The starting design was a 125-residue nanobody that rested all three CDR loops against a largely helical face of its target, a DUF739 family protein from Bacillota. All structures and binding effects here were computed, and none was measured.

Target sequence: MTFNYNKLRRKIIEKFSTQLAFSRAMRVSERTLSLKLNGKIYFTQDEIALATELLGIPQEEIQVYFFTSKVQDD

Starting nanobody, numbered sequentially rather than by an antibody scheme: QVQLVESGGGSVQAGGSLRLSCVASGDTDRIVRVGWFRQAPGKEREGVAALLIRIGKTYYADSVKGRFTVSLDNAKNTVYLQMNSLKPEDTALYYCAARVIERESSVSPSLRKYWGQGTQVTVSA

The two are predicted to dock like this:
């Protein structure tokens, strides 16, 4: 399953200005963060928890930021 | 490794105020969240308030909104819980807890929770 992270990307820029700054706060490389945001590798449960704490995402909104599926026409 | 020490508990009449302190030491740059919790005898521990360290956002349980305020003094590595308009139902052992980035892998952060020892708050009718 492929996830759409556009809302997460906008939140990262809003709170951290750059993906680089957010990657440092997440303690991951910028390359690793880019792969996750492009759907090439998954976020772990701990990474989702950390991201929500850094970005101020309410628990009830986690689904919208991390689990929005791409729409399939078939 | 993070250590947390609470202080400021005591006895007070209903309507009174207390200020609790939670002093952090050790790897404090890795703390991402500090929370206050309380446990009354015979009840489950419940979250009372929290502070997201990086962005300064605060959260409160409905039962304490408008009466309790959490704040941070970075210079002292101390998180405070100001408790006003205290009620007998606020009687509990109060704990601070910190959520901390702990690296067991160079490419995948993990989180761990550390707890203080607790400080007793008693509110008489």

The binder's Val32, Ile101, Pro109 and Leu111 gathered around target Leu50, while its Arg33 and Arg99 formed salt bridges with target Glu53. In CDR2, Leu52 lay against that glutamate and Arg54 against target Phe16. The binder's Arg30 and Arg103 sat near another positive charge, Arg27 in a target loop.

The first design, Pro109Ile in CDR3, was computed to be strongly favorable. Proline had touched target Val28, Glu47 and Leu50, whereas isoleucine lay against target Arg27 and Glu47 and made a backbone hydrogen bond to the latter. Proline has no backbone NH, so freeing that donor may have helped. Elsewhere, binder Asp29, Ile55 and Val107 gained contacts and a few others were lost. This became the parent sequence, the base for further swaps.

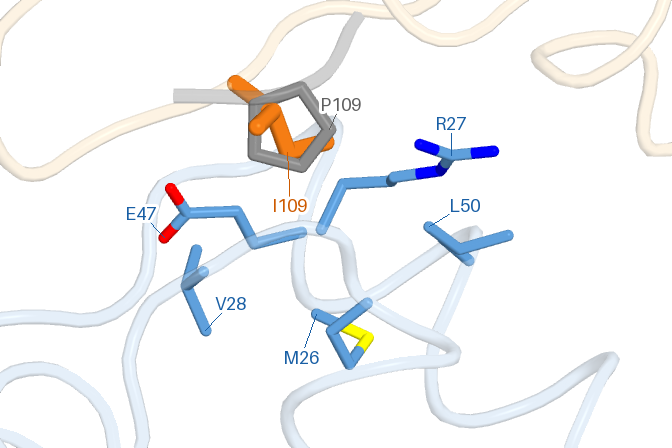
Pro109Ile near target Arg27, Glu47 and Leu50, with the old side chain gray, the new one orange and target residues blue. Here and below, any dashes link polar atoms that lie close in one sampled model; the discussion ignores those that don't recur across predictions.

Arg30Tyr with Val32Tyr, both in CDR1, was expected to give a stronger binder. Tyr30 replaced a like-charge pairing with packing against target Arg27, and Tyr32 kept the contact with target Leu50, although binder Asp29 lost its bonds to Arg27. Either reduced repulsion or added aromatic surface could explain the gain. Both swaps were carried forward.

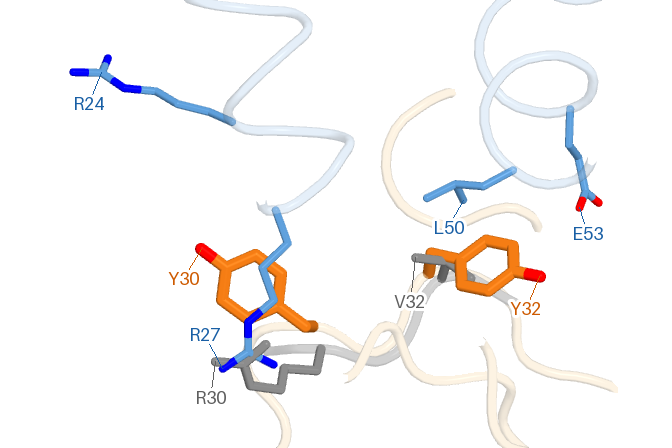
Arg30Tyr and Val32Tyr with target Arg27, Leu50 and Glu53.

Val107Leu and Ile109Tyr in CDR3 were together computed to be highly unfavorable. In the parent sequence, Val107 touched target Thr32 and Ile41, and its backbone bonded to target Lys36. The new design could not be placed reliably. Tyrosine may have been too bulky beside target Arg27 and Glu47, but neither swap was tested alone.

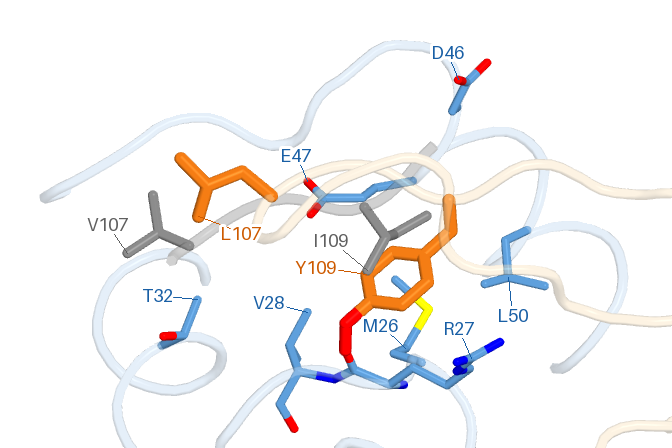
Val107Leu and Ile109Tyr with target Arg27, Thr32 and Glu47.

A design combining Tyr30Ser, Ile101Val and Ile109Asn was expected to be a much weaker binder. All three original side chains had leaned on target Arg27, with Ile101 also reaching target Leu50. Smaller or more polar replacements plausibly removed too much packing, though there was no dependable pose to confirm it.

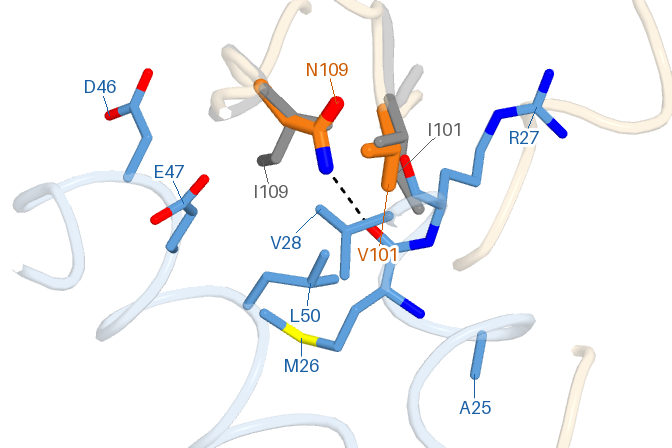
Ile101Val and Ile109Asn with target Arg27, Glu47 and Leu50.

The combination of Tyr30Asn, Ser108Arg and Leu111Gly was computed to be very unfavorable. Its binding geometry was uncertain. Binder Tyr30 had covered target Arg27, Ser108 had only grazed target Thr44 and Glu47, and Leu111 had nestled against target Asp46 and Leu50. Glycine would remove that last side chain and loosen CDR3, but the other swaps may have contributed.

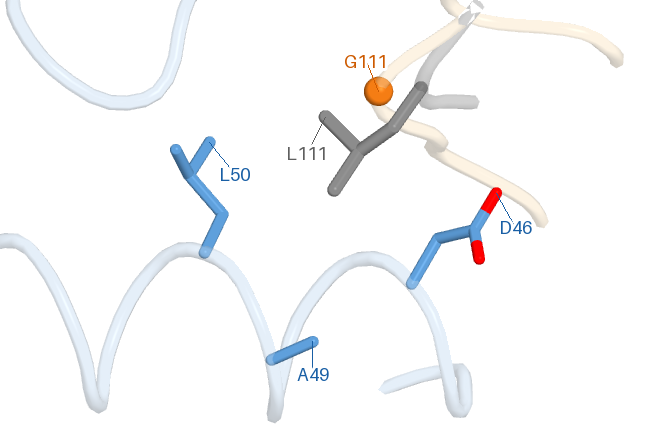
Leu111Gly laid onto the parent sequence's pose, beside target Asp46, Ala49 and Leu50.

Tyr30Arg, joined by Leu52Phe and Arg54Val in CDR2, was computed to be favorable. Arg54 had by then been lying against target Ala25, whereas valine met target Phe16 and Leu54, a hydrophobic patch that should suit it better than a charged residue. Phe52 stayed on target Glu53. Restoring Arg30 brought back the like charge near target Arg27, but binder Asp29 regained its salt bridge and backbone hydrogen bond there. All three swaps entered the parent sequence, with their separate effects unresolved.

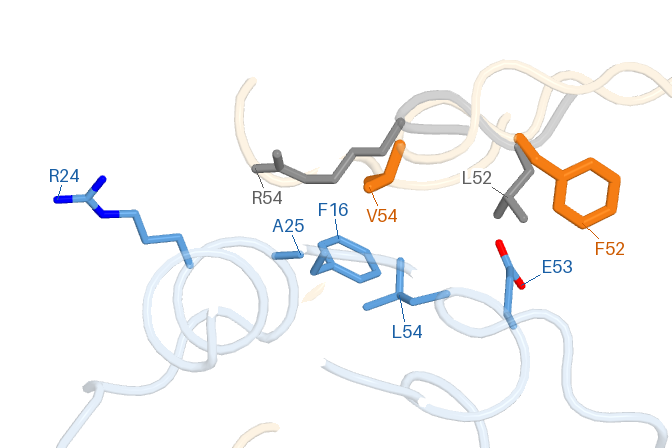
Arg54Val and Leu52Phe with target Phe16, Glu53 and Leu54.

Val54Ala alone was expected to make a weaker binder. Alanine lost target Phe16 and scarcely reached target Leu54, which suggested that valine's extra carbons usefully covered the patch. Binder Asp29 also lost its salt bridge.

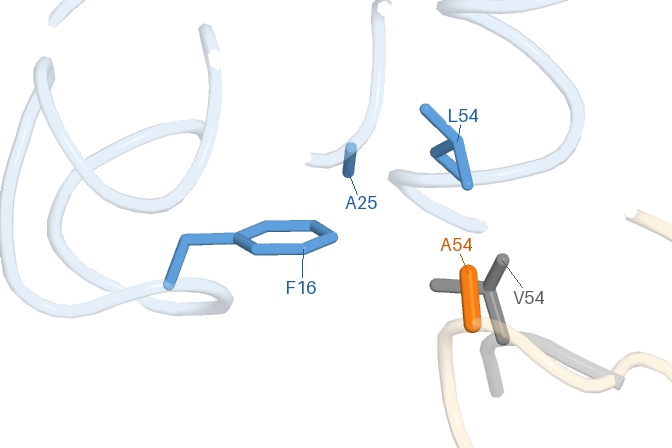
Val54Ala with target Phe16, Ala25 and Leu54.

Pairing Val54Ser with Gly56Asn was computed to be unfavorable. Small, polar serine gave up the same packing as alanine, while binder position 56 made no lasting contact before or after. The uncovered patch was the likelier cause, and a salt bridge gained between binder Arg99 and target Glu53 apparently did not compensate.

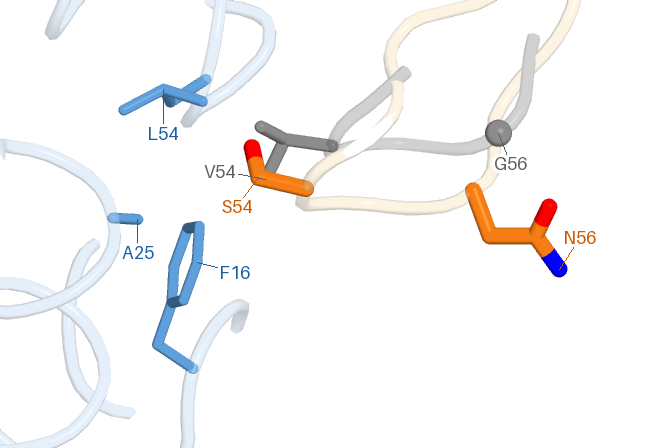
Val54Ser and Gly56Asn with target Phe16, Ala25 and Leu54.

With Arg33Lys in CDR1, the design was expected to be a weaker binder. Lysine preserved the salt bridge to target Glu53, so charge alone seemed insufficient. The cost may have come from shifts nearby: binder Tyr32 traded packing for a hydrogen bond to that glutamate, Val54 left target Phe16, and Asp29 lost its salt bridge.

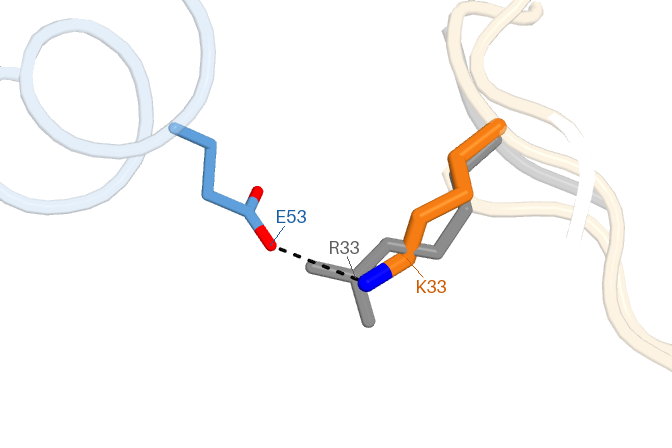
Arg33Lys with target Glu53.

Arg30Ser, Phe52Leu and Ile101Val were computed to be unfavorable as a set. Ser30 removed the like charge but hardly met target Arg27, and Leu52 and Val101 kept their predecessors' partners. The penalty may have been indirect, since binder Asp29 lost its salt bridge, Tyr32 slipped off target Glu53 and Ile55 left target Leu54.

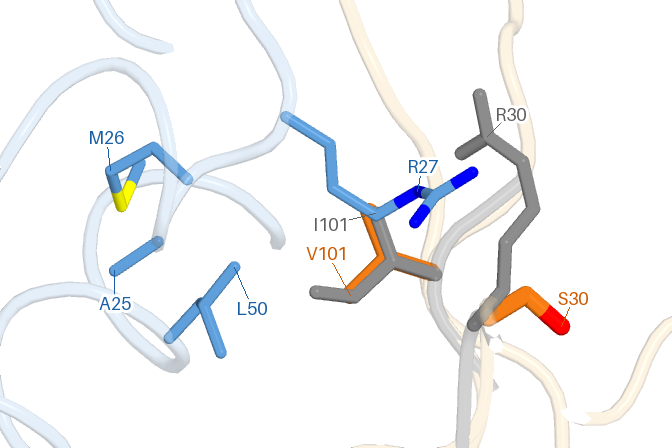
Ile101Val and Arg30Ser with target Arg27 and Leu50.

The design carrying Arg33Ile, Phe52Tyr and Val107Leu was expected to be a far weaker binder. Isoleucine could not replace the salt bridge to target Glu53, Tyr52 only brushed that residue, and binder Tyr32 stopped packing against it. Leu107 kept all of valine's contacts, so the loosened hold on the glutamate looked like the main problem.

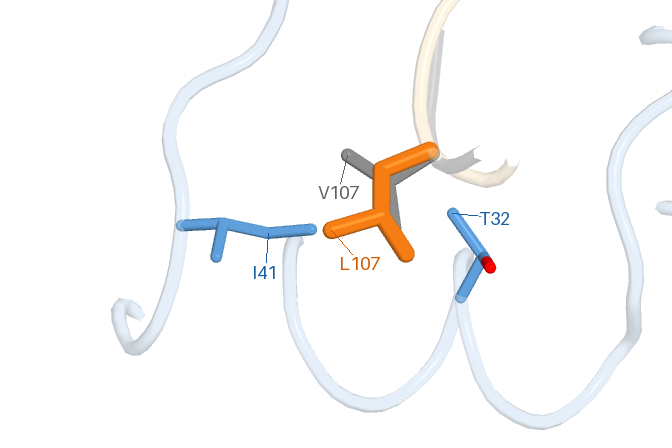
Val107Leu with target Thr32 and Ile41.

Tyr32Arg plus Gly56Asn was computed to be unfavorable. Arg32 still touched target Leu50 and hydrogen-bonded to the backbone of target Ala25, but it gave up the packing on target Glu53 and put another positive charge near target Arg27. Because Asn56 stayed out of steady contact, the arginine was the more plausible cause.

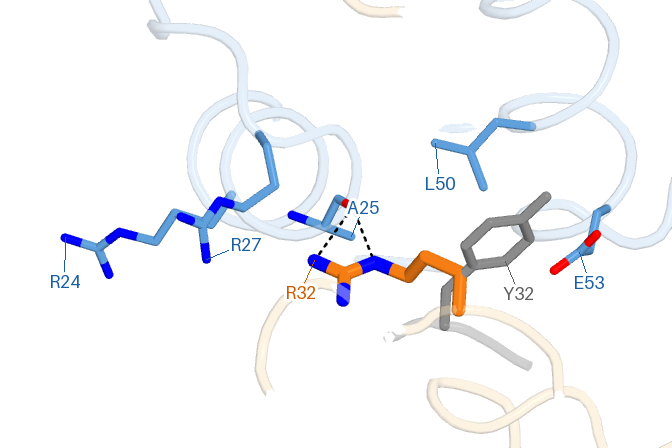
Tyr32Arg with target Ala25, Arg27, Leu50 and Glu53.

The single CDR3 swap Leu111Trp was computed to be strongly unfavorable. Leucine had fitted against target Asp46 and Leu50, with its backbone hydrogen-bonded to the aspartate. Tryptophan yielded no trustworthy pose, perhaps because its large ring could not fit so close to the helix.

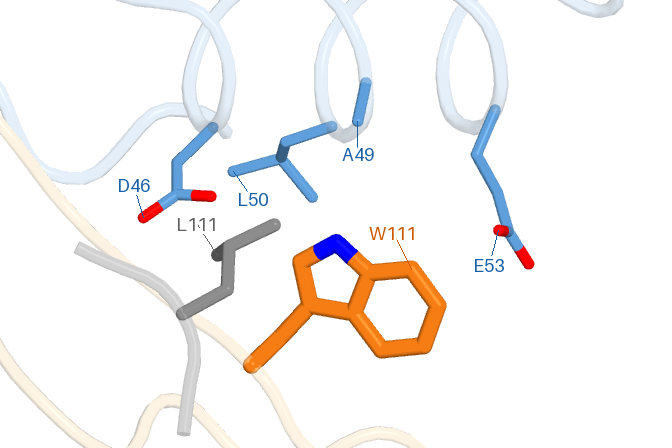
Leu111Trp with target Asp46, Ala49 and Leu50.

Val54Tyr was computed to be roughly neutral. The ring kept target Phe16 and Leu54 and added target Ala25, while neighboring binder Ile55 lost its contact with Leu54. The patch seemed to accept a larger side chain without rewarding it, and the parent sequence kept valine.

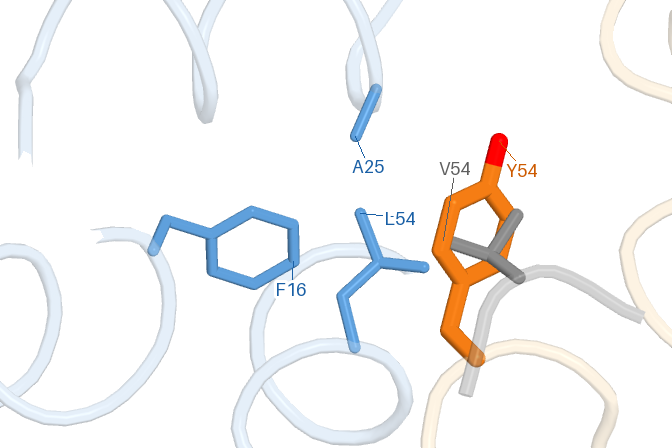
Val54Tyr with target Phe16, Ala25 and Leu54.

Asp29Phe and Arg30Lys in CDR1 were expected to produce a weaker binder. Phe29 retained the backbone hydrogen bond to target Arg27 but could not form the salt bridge, and Lys30 made only glancing contact there. Binder Val54 also moved from target Phe16 and Leu54 to Ala25, so both lost charge pairing and altered packing may have mattered.

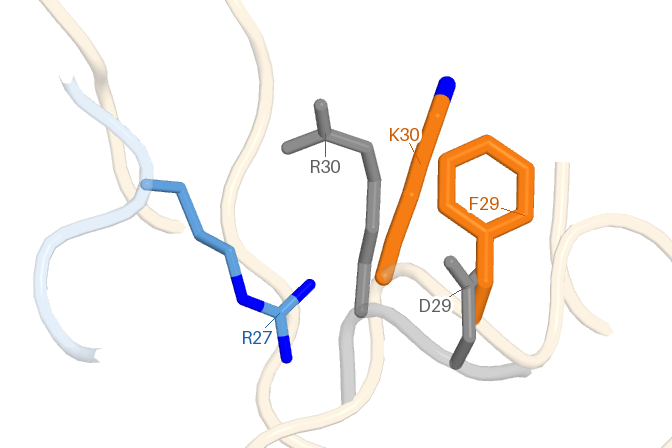
Asp29Phe and Arg30Lys with target Arg27.

Together, Asp29Phe, Arg33Glu and Val107Ile were computed to be highly unfavorable. No convincing pose emerged, leaving the fit of Ile107 unknown. The other two swaps removed salt-bridge partners of target Arg27 and Glu53, and binder Glu33 would probably have repelled the latter.

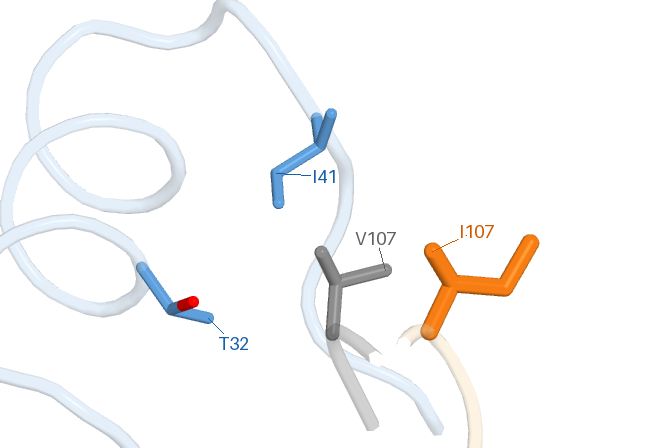
Val107Ile laid onto the parent sequence's pose, beside target Thr32 and Ile41.

Ile55Lys in CDR2 was expected to be a weaker binder than the parent sequence. Lysine left target Leu54 to lie along target Phe16 and hydrogen-bond to the backbone of target Lys15. Those gains apparently did not repay the loss of isoleucine's hydrophobic contact, the binder's Asp29 salt bridge and its Tyr32 packing on target Glu53.

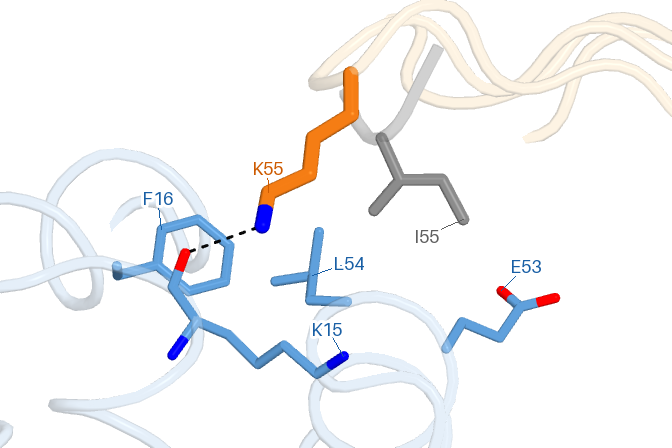
Ile55Lys with target Lys15, Phe16 and Leu54.

Phe52Tyr with Val107Thr was computed to make little difference. Tyr52 still lay against target Glu53, and threonine, shaped much like valine, kept the contacts with target Thr32, Ile41 and Lys36. The added hydroxyls seemed to be tolerated, but neither swap was adopted.

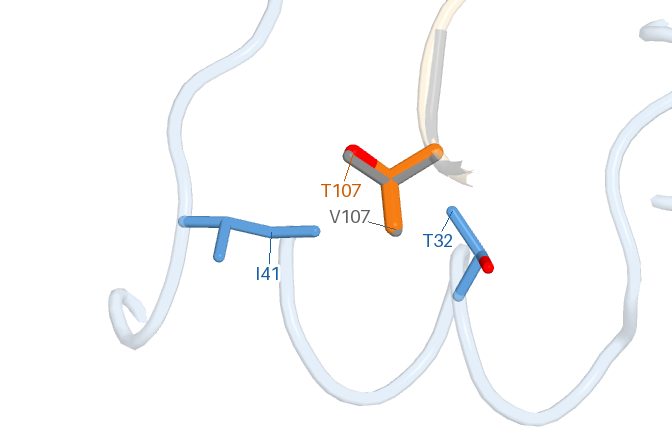
Val107Thr with target Thr32 and Ile41.

A design with Phe52Leu and Arg112Lys was expected to bind about as well as the parent sequence. Leu52 touched target Leu54 as well as Glu53, and position 112 in CDR3 had no consistent partner either way. A salt bridge gained by binder Arg99 may have helped offset contacts lost by Asp29, Tyr32 and Ile55. The parent sequence stayed unchanged.

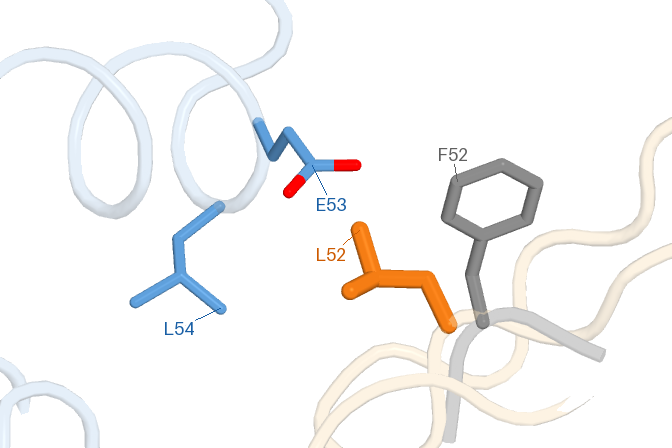
Phe52Leu with target Glu53 and Leu54.

The best design overall carried Val32Tyr, Leu52Phe, Arg54Val and Pro109Ile, with position 30 back at arginine. It was expected to be a far stronger binder than the start, and its interface was predicted with confidence.

Its sequence: QVQLVESGGGSVQAGGSLRLSCVASGDTDRIYRVGWFRQAPGKEREGVAALFIVIGKTYYADSVKGRFTVSLDNAKNTVYLQMNSLKPEDTALYYCAARVIERESSVSISLRKYWGQGTQVTVSA

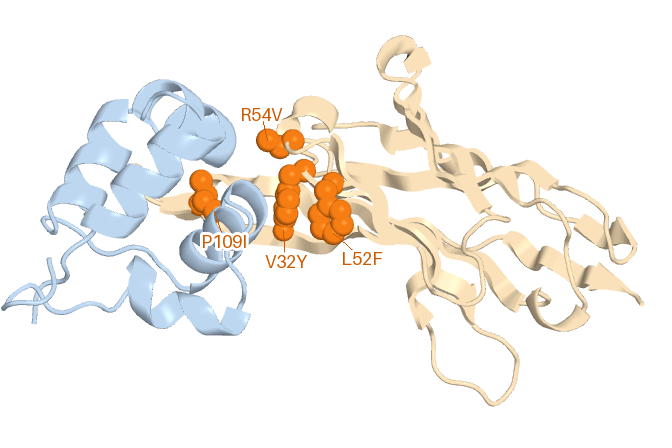
The whole final complex, with the target pale blue, the binder pale orange and side chains that differ from the start as orange spheres.

For this target, the predictions favored closely fitting hydrophobic side chains supported by well-placed charges. In CDR3, that meant Ile101 and Leu111 around target Leu50, Ile109 with its backbone bonded to target Glu47, and valine or similarly shaped threonine at 107. In CDR2, they favored at least valine's nonpolar bulk at 54 and isoleucine at 55 over the target's Phe16 and Leu54 patch, while 52 accepted leucine or an aromatic ring. In CDR1, they favored Asp29 paired with target Arg27, Tyr32 across target Leu50 and Glu53, and arginine rather than lysine at 33 facing that glutamate.

The predictions argued against proline at binder position 109, tryptophan at 111, very small residues at 54 and lysine at 55. Less directly, because these swaps came in combinations, they also argued against losing the charges at 29 and 33, arginine at 32, tyrosine or asparagine at 109, and glycine at 111.